# Reading a nanobody's interface with a putative nickel regulator

The target is a putative nickel-responsive regulator from Halobacteria, possibly a single domain of it. The site spans helices, loops and a strand near the C-terminus, and the binder is a 120-residue nanobody.

Target sequence: MADSVERVSLTTDPELIDELDAVVEEWGYASRSKAFRDALRLFLTDRHWDDDTDRHHSGSITIVYDHDVPGLNDELLDIQHDNEEVIVSTQHVHFAAHRCLETIVVDGPGGSIRELVHRMESLGGVKQVRFIAV

Starting nanobody: EVQLAESGGGLVEPGGSLRLSCAASGRTFGIYDMGWGRQAPGKQRELVATINAIGIIKYVDSVKGRFTISRDNAKNTVYLQMNSLKPEDTAVYYCNARLNLGGYGFESSWGQGTQVTVSS

Structure prediction before any mutation:
Amino acid sequence: MADSVERVSLTTDPELIDELDAVVEEWGYASRSKAFRDALRLFLTDRHWDDDTDRHHSGSITIVYDHDVPGLNDELLDIQHDNEEVIVSTQHVHFAAHRCLETIVVDGPGGSIRELVHRMESLGGVKQVRFIAV
Amino acid sequence: EVQLAESGGGLVEPGGSLRLSCAASGRTFGIYDMGWGRQAPGKQRELVATINAIGIIKYVDSVKGRFTISRDNAKNTVYLQMNSLKPEDTAVYYCNARLNLGGYGFESSWGQGTQVTVSS
Repeated sequence: MADSVERVSLTTDPELIDELDAVVEEWGYASRSKAFRDALRLFLTDRHWDDDTDRHHSGSITIVYDHDVPGLNDELLDIQHDNEEVIVSTQHVHFAAHRCLETIVVDGPGGSIRELVHRMESLGGVKQVRFIAV
Repeated sequence: EVQLAESGGGLVEPGGSLRLSCAASGRTFGIYDMGWGRQAPGKQRELVATINAIGIIKYVDSVKGRFTISRDNAKNTVYLQMNSLKPEDTAVYYCNARLNLGGYGFESSWGQGTQVTVSS
């Protein structure tokens, strides 16, 4: 039995469709529909990473924060202590102009990593958080 | 890197309205999921409204029906219209930009914030 497909109709910005068509041509996709399905699959996969809490992940969290915010360093240390089970190592770098960068290598369940990221992102002096899974 | 600058905060009476704006610069604005977070004194920063790169909008329950997020990709700007404001809405409001990094992660960036104070 062949896989079934669903026909859909939608409207979007002309400029967005022009960009999609350029990618279809450049990368040799068989059709606009194929490129759209791949984009939708990627979107759904990436948006559900937070929901895949039982799966094991390894990766890095990078945070950029204002070291002049009172108490922030102590809060970051407390968060790391509370999550030692997923933390493999950390590296702290001082930038000029009131900014610090910290890289945290993690290994553990996705839900535990998500909680760690969420706690750090919720601190008001944190300017950027990036997580990259390997 | 995206840089974010919020404006439009101020002092307002309960029941009043404010419109926040966030100007974004740097990378292509249209690929970012945008949002507004807020931090009340003594509390953690929480996202209250988001609008993703394809226009899907979400709100936390405490602001549904009162707040409206929108974006204008031509102006690299995201807005938060806040109506029927309550004292509990008092907070520093931060613009947020989030970029999905190809299925292996994300990047989240915050602005400097704009104060909203709701008091009689």

Numbering runs sequentially along each chain rather than following an antibody scheme. Every structure and effect here is computed, not measured.

## 1. R98H/Y104M/S108N

Q: In the nanobody's CDR3, Arg98 grazes target Glu121, Tyr104 pairs backbones with Ala133, and Ser108 hydrogen-bonds to Glu121 and Val129's backbone. Is predicted binding diminished in R98H/Y104M/S108N?

A: Yes, diminished. The mutant has no reliable pose, and no single substitution can be blamed.

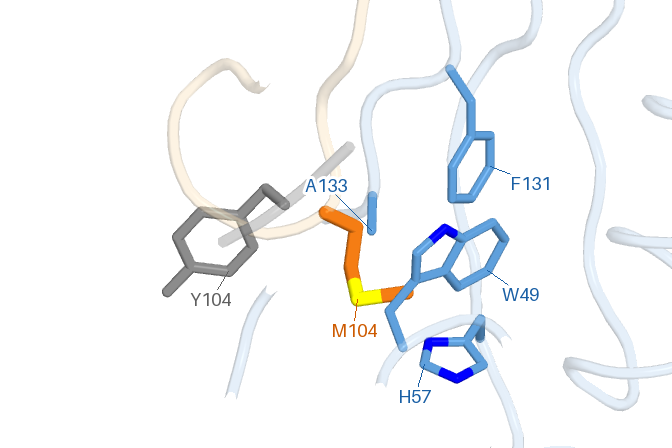
Y104M overlaid on the earlier pose near Trp49, His57, Phe131 and Ala133, with the old side chain gray, the new one orange and target residues blue. The close-ups each come from a single predicted structure, whose polar contacts are dashed; the text follows the consensus of the predictions, so the two can differ.

## 2. G105S

Q: CDR3's Gly105 brushes target Phe131. Would G105S be considered affinity-maturing?

A: No, it erodes predicted affinity. The placement is too uncertain to explain why, and the starting design stays.

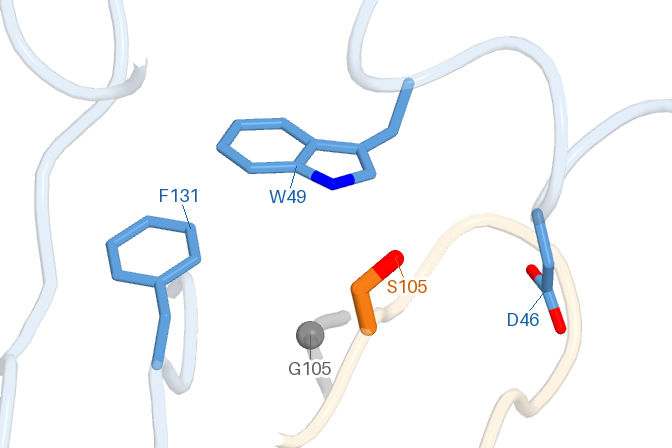
G105S overlaid on the earlier pose near target Asp46, Trp49 and Phe131.

## 3. Y32S/Y104P/G105S

Q: CDR1's Tyr32 has no steady contact, while Tyr104 and Gly105 meet target Ala133 and Phe131. How does Y32S/Y104P/G105S affect recognition?

A: Predicted recognition improves, making this the best design so far. Pro104 nestles against target Trp49, His57, Phe131 and Ala133. Ser105 rests on Ile132 and hydrogen-bonds to Ala133's backbone, while Ser32 makes no lasting contact. Since G105S hurt alone, proline may shape the loop to accommodate serine, though its role is not isolated.

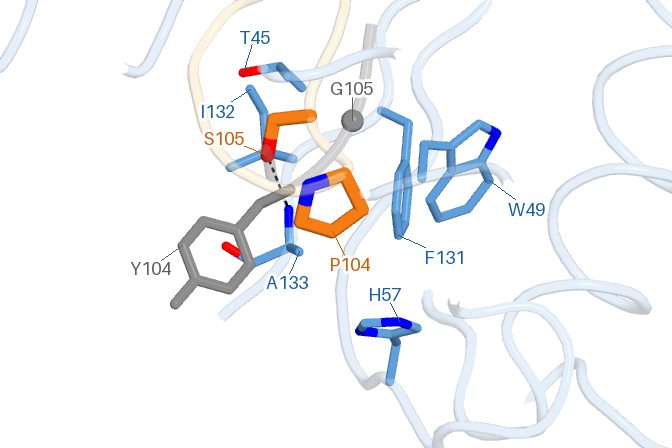
Y104P/G105S near target Trp49, His57, Phe131, Ile132 and Ala133, with the old binder overlaid on the new pose.

## 4. I54Y

Q: CDR2's Ile54 leans on target Phe43. Does I54Y gain or lose affinity?

A: Neither; predicted affinity is about the same. Tyrosine keeps Phe43 and adds packing and a hydrogen bond with Arg47, to no evident benefit. Isoleucine stays.

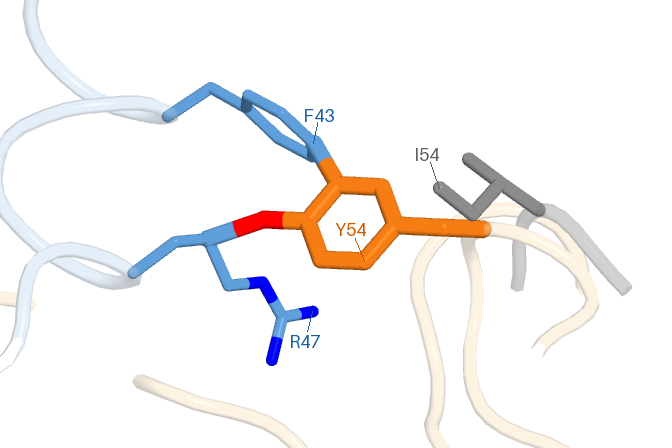
I54Y beside target Phe43 and Arg47.

## 5. F106M

Q: CDR3's Phe106 lies against target Val117 and Phe131, pairing backbones with the latter. Is modelled binding diminished in F106M?

A: Yes, greatly, and no dependable pose emerges. Flexible methionine, though hydrophobic, probably cannot replace a flat ring on this patch.

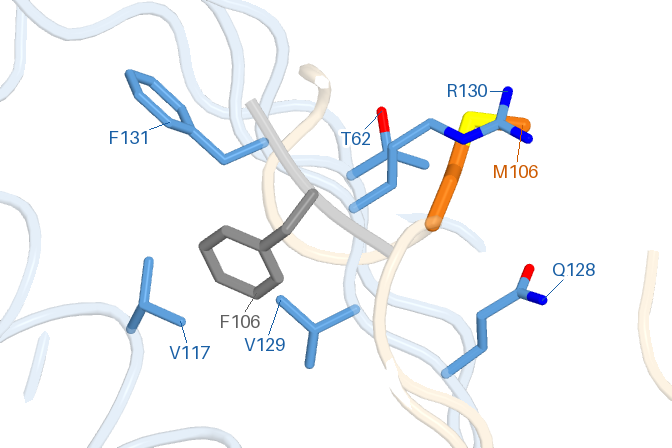
F106M overlaid on the earlier pose near target Val117, Val129 and Phe131.

## 6. G102R

Q: CDR3's Gly102 skims target Thr45. Would G102R mature affinity?

A: No, computed affinity stays flat, so glycine remains. Arginine reaches target Leu42, but binder Ser109 loses its hydrogen bond to Gln128, perhaps offsetting that.

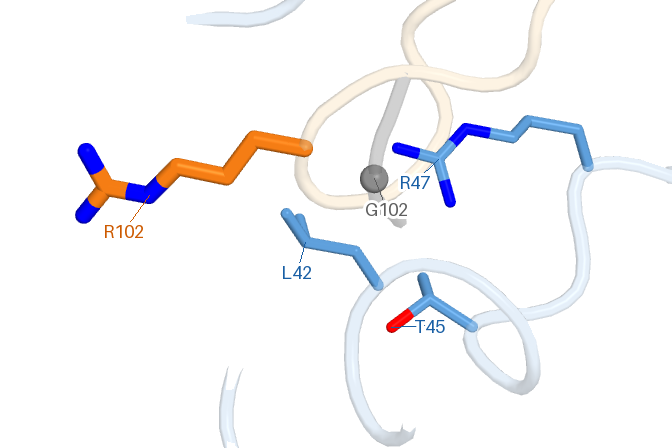
G102R near target Leu42, Thr45 and Arg47.

## 7. G30S/I31L/P104Y

Q: CDR1's Gly30 and Ile31 lack steady contacts, while Pro104 sits among target Trp49, His57, Phe131 and Ala133. What does G30S/I31L/P104Y do to recognition?

A: Predicted recognition suffers badly, with no trustworthy pose. The Tyr104–Ser105 pairing from mutant 2 returns, supporting the idea that serine needs proline beside it, although the CDR1 substitutions may contribute.

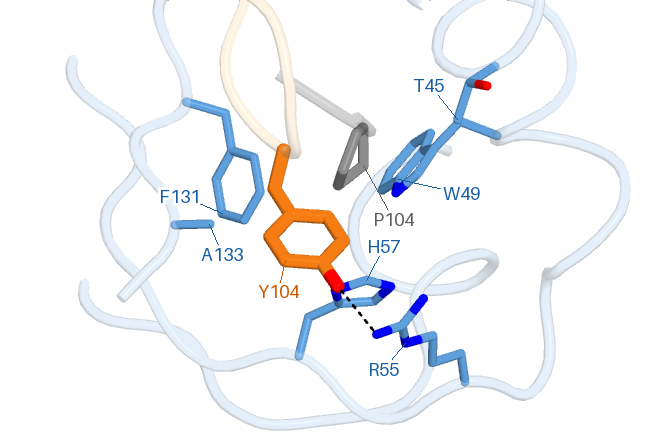
P104Y near target Trp49, His57, Phe131 and Ala133.

## 8. N100F

Q: CDR3's Asn100 now only grazes target Asp46. Does N100F gain or lose affinity?

A: Neither, by prediction, and it is set aside. The ring lies against Asp46 and Arg47, but binder Trp110 loses its packing with Glu121, possibly an even trade.

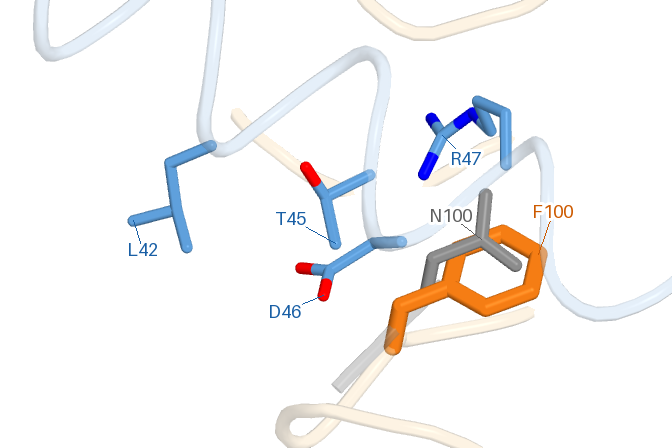
N100F beside target Asp46 and Arg47.

## 9. R98F

Q: Arg98 now brushes target Trp49. Is predicted binding diminished in R98F?

A: No, it is enhanced, and this becomes the best design so far. Phe98 settles against target Arg47. Binder Asn96 gains a hydrogen bond to Arg47 and Lys58 a salt bridge to Asp46, though Pro104 loses Trp49. An aromatic face plausibly suits the target's arginine better than another positive charge does.

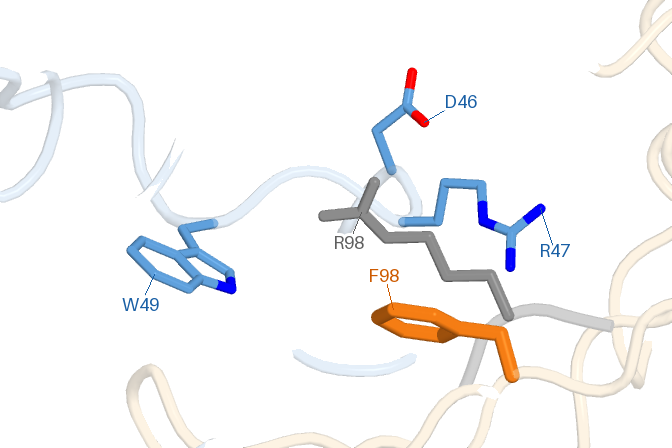
R98F near target Asp46, Arg47 and Trp49.

## 10. D33K/N96S/S108T

Q: CDR1's Asp33 now just skims target Arg47, Asn96 hydrogen-bonds to it, and Ser108 bonds to Glu121 and Val129. Would D33K/N96S/S108T mature affinity?

A: No, predicted affinity erodes sharply. The pose shifts, Lys33 and Ser96 lack steady contacts, and Thr108 keeps only the Val129 backbone bond. Binder Ile54, Lys58 and Phe98 lose their holds on Phe43, Asp46 and Arg47. Lysine may repel Arg47, and serine may be too short to reach it.

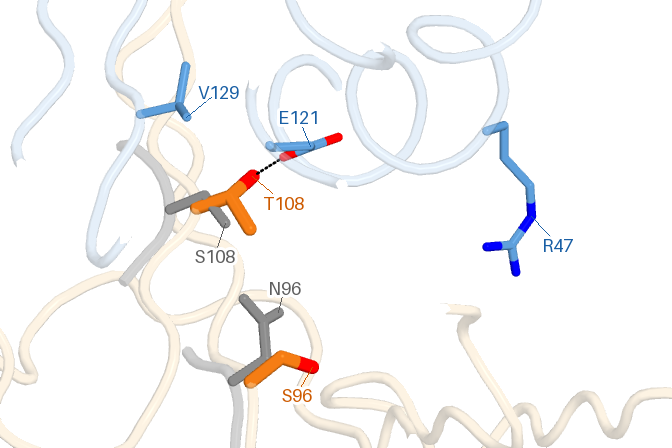
S108T and N96S with target Arg47, Glu121 and Val129.

## 11. K58G/F98R/E107S

Q: Binder Lys58 and Glu107 form salt bridges with target Asp46 and Arg130, and Phe98 covers Arg47. How does K58G/F98R/E107S affect recognition?

A: Modelled recognition suffers. Both bridges vanish, and Arg98 merely brushes Glu121. Ser107 still touches Arg130 and bonds to Gln128, but binder Asn96 and Ser109 lose their hydrogen bonds. Undoing R98F could explain the decline, so the bridges' own value is uncertain.

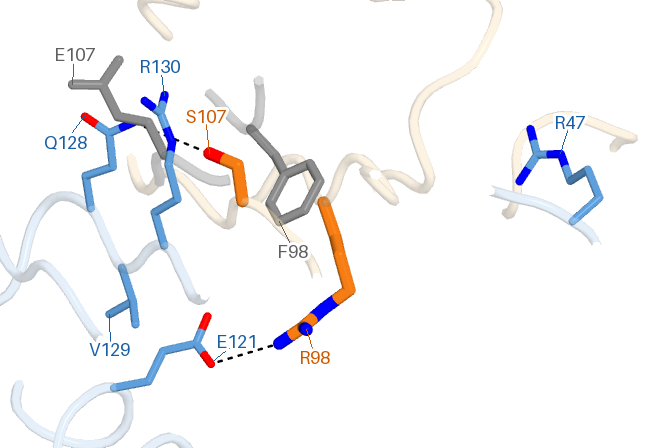
E107S and F98R with target Arg47, Glu121, Gln128 and Arg130.

## 12. D33I/A53P/I54Y

Q: Asp33 grazes target Arg47, CDR2's Ala53 has no steady partner, and Ile54 meets Phe43. Does D33I/A53P/I54Y gain or lose affinity?

A: It gains predicted affinity and becomes the best design so far. Ile33 spans target Thr45, Asp46 and Arg47, Pro53 meets Thr45, and Tyr54 covers Leu42 and Phe43. Binder Asn52 adds hydrogen bonds to the Phe43 and Thr45 backbones, while Asn100 leaves Leu42. I54Y alone was neutral earlier, so the gain likely involves its companions fitting closely around Thr45.

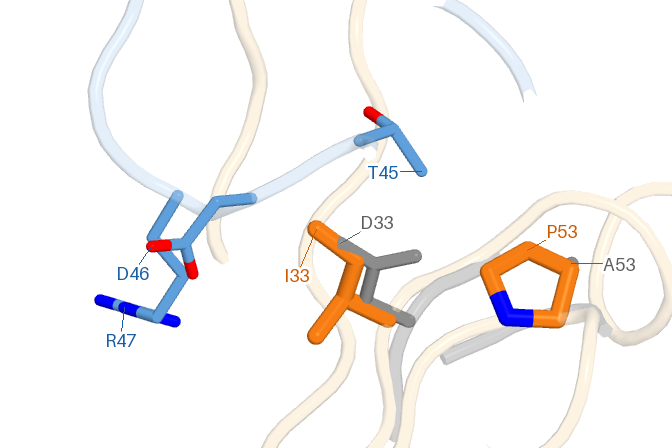
D33I and A53P beside target Thr45, Asp46 and Arg47.

## 13. F106E/S108R/S109T

Q: Binder Phe106 touches target Trp49, Val117 and Phe131, Ser108 bonds to Glu121 and Val129, and Ser109 to Gln128. Is predicted binding diminished in F106E/S108R/S109T?

A: Yes, severely, leaving no credible pose. Burying glutamate in a hydrophobic patch and crowding position 108 are both plausible causes.

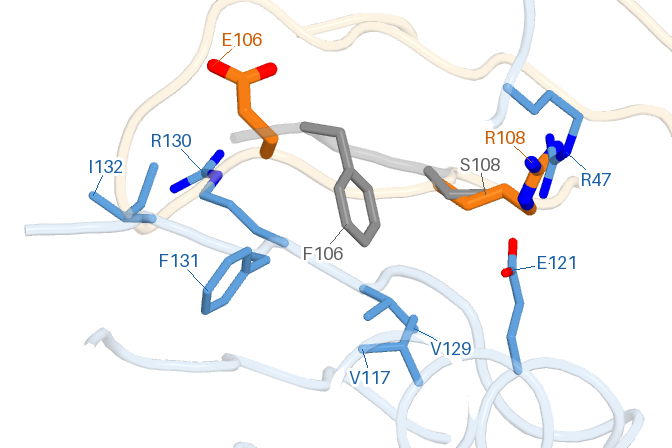
F106E and S108R overlaid on the earlier pose near target Val117, Glu121, Val129 and Phe131.

## 14. P53H

Q: Binder Pro53 rests on target Thr45. Would P53H mature affinity?

A: No, computed affinity falls steeply. Histidine only grazes Leu42, and binder Ile33, Asn52 and Tyr54 lose packing with Arg47, Thr45 and Leu42 respectively. Compact, rigid proline probably helps seat its neighbours.

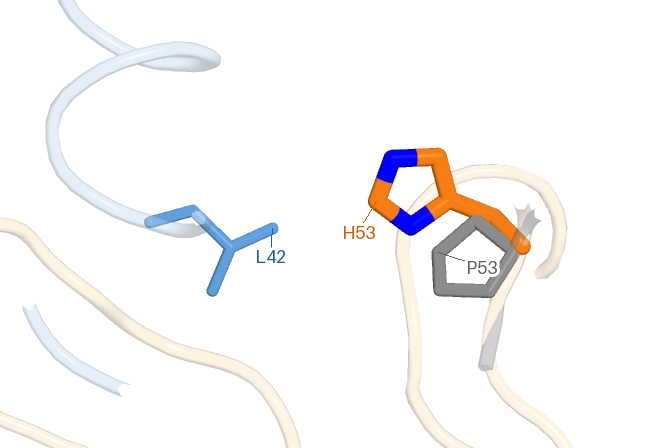
P53H near target Leu42, with the old binder overlaid on the new pose.

## 15. S108H

Q: Binder Ser108 hydrogen-bonds to target Glu121 and pairs backbones with Val129. What does S108H do to recognition?

A: Predicted recognition suffers greatly, although histidine keeps both bonds. Binder Asn100 gains Thr45, but Ile33 loses Thr45 and Arg47, and framework Leu47 also loses target Arg47. The bulkier ring may disturb the fit beyond its own position.

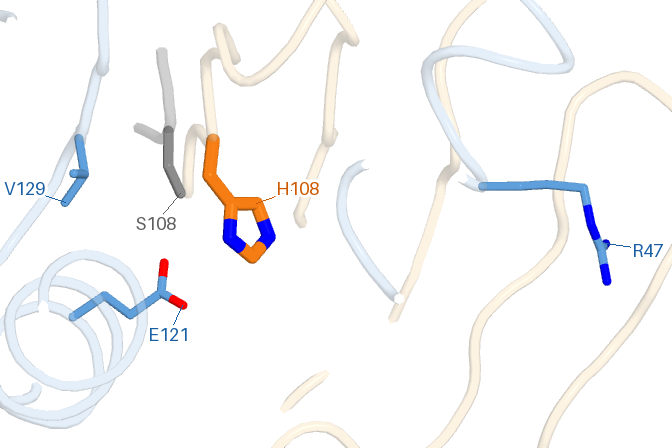
S108H with target Arg47, Glu121 and Val129.

## 16. P53Y/P104W/E107Y

Q: Binder Pro53 touches target Thr45, Pro104 sits by Trp49, His57, Phe131 and Ala133, and Glu107 engages Gln128 and Arg130. Does P53Y/P104W/E107Y gain or lose affinity?

A: It loses much of its predicted affinity. Trp104 reaches further, to Gly110 and Ile113, and hydrogen-bonds to Asp52, all on the target. But Tyr107 cannot form the salt bridge, Tyr53 has no steady contact, and binder Asn52 loses both bonds to the target backbone. As with P53H, bulk at 53 may unseat CDR2.

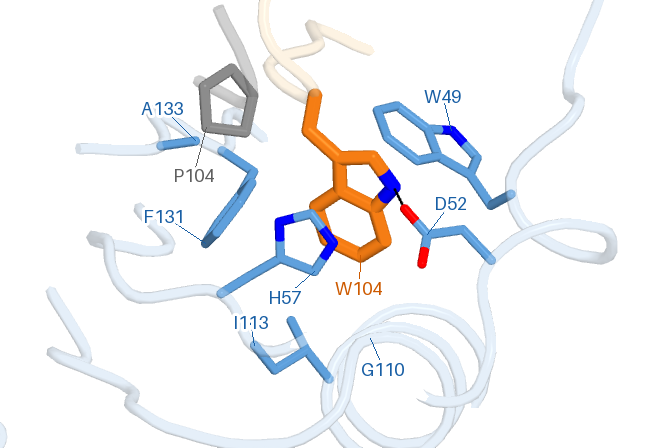
P104W among target Trp49, Asp52, His57, Gly110, Ile113 and Phe131.

## What the predictions favor

The overall best is mutant 12, carrying Y32S/D33I/A53P/I54Y/R98F/Y104P/G105S. It is predicted to bind far better than the start, with moderate confidence in its interface.

Final nanobody: EVQLAESGGGLVEPGGSLRLSCAASGRTFGISIMGWGRQAPGKQRELVATINPYGIIKYVDSVKGRFTISRDNAKNTVYLQMNSLKPEDTAVYYCNAFLNLGGPSFESSWGQGTQVTVSS

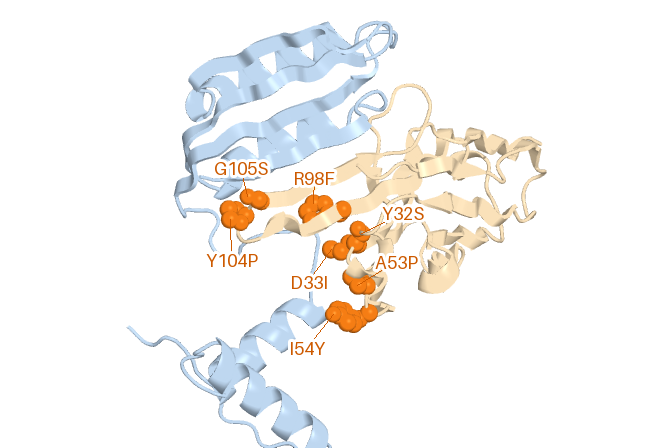
The final complex, with the target pale blue, the binder pale orange and side chains that differ from the start as orange spheres.

Along the target's Lys127–Ala133 strand, the predictions favor backbone pairing from binder Phe106, Ser108 and Trp110. Keep an aromatic ring at 106 against Val117 and Phe131, a small hydrogen-bonding serine at 108 facing Glu121, and Pro104 together with Ser105. Glu107 complements Arg130, though it was never changed alone. Framework Arg45, also untested, bonds to the target backbone around Glu121–Val126.

Around target Leu42–Arg47, they favor aromatic Phe98 and hydrophobic Ile33 against Arg47, with compact Pro53 on Thr45. Binder Asn52, Lys58 and Asn96 supply the polar contacts.

Avoid bulk at binder positions 53 and 108, losing the ring at 106, Ser105 beside Tyr104, and positive charge facing target Arg47. Extra contacts alone, as at 54, 100 and 102, need not improve predicted binding.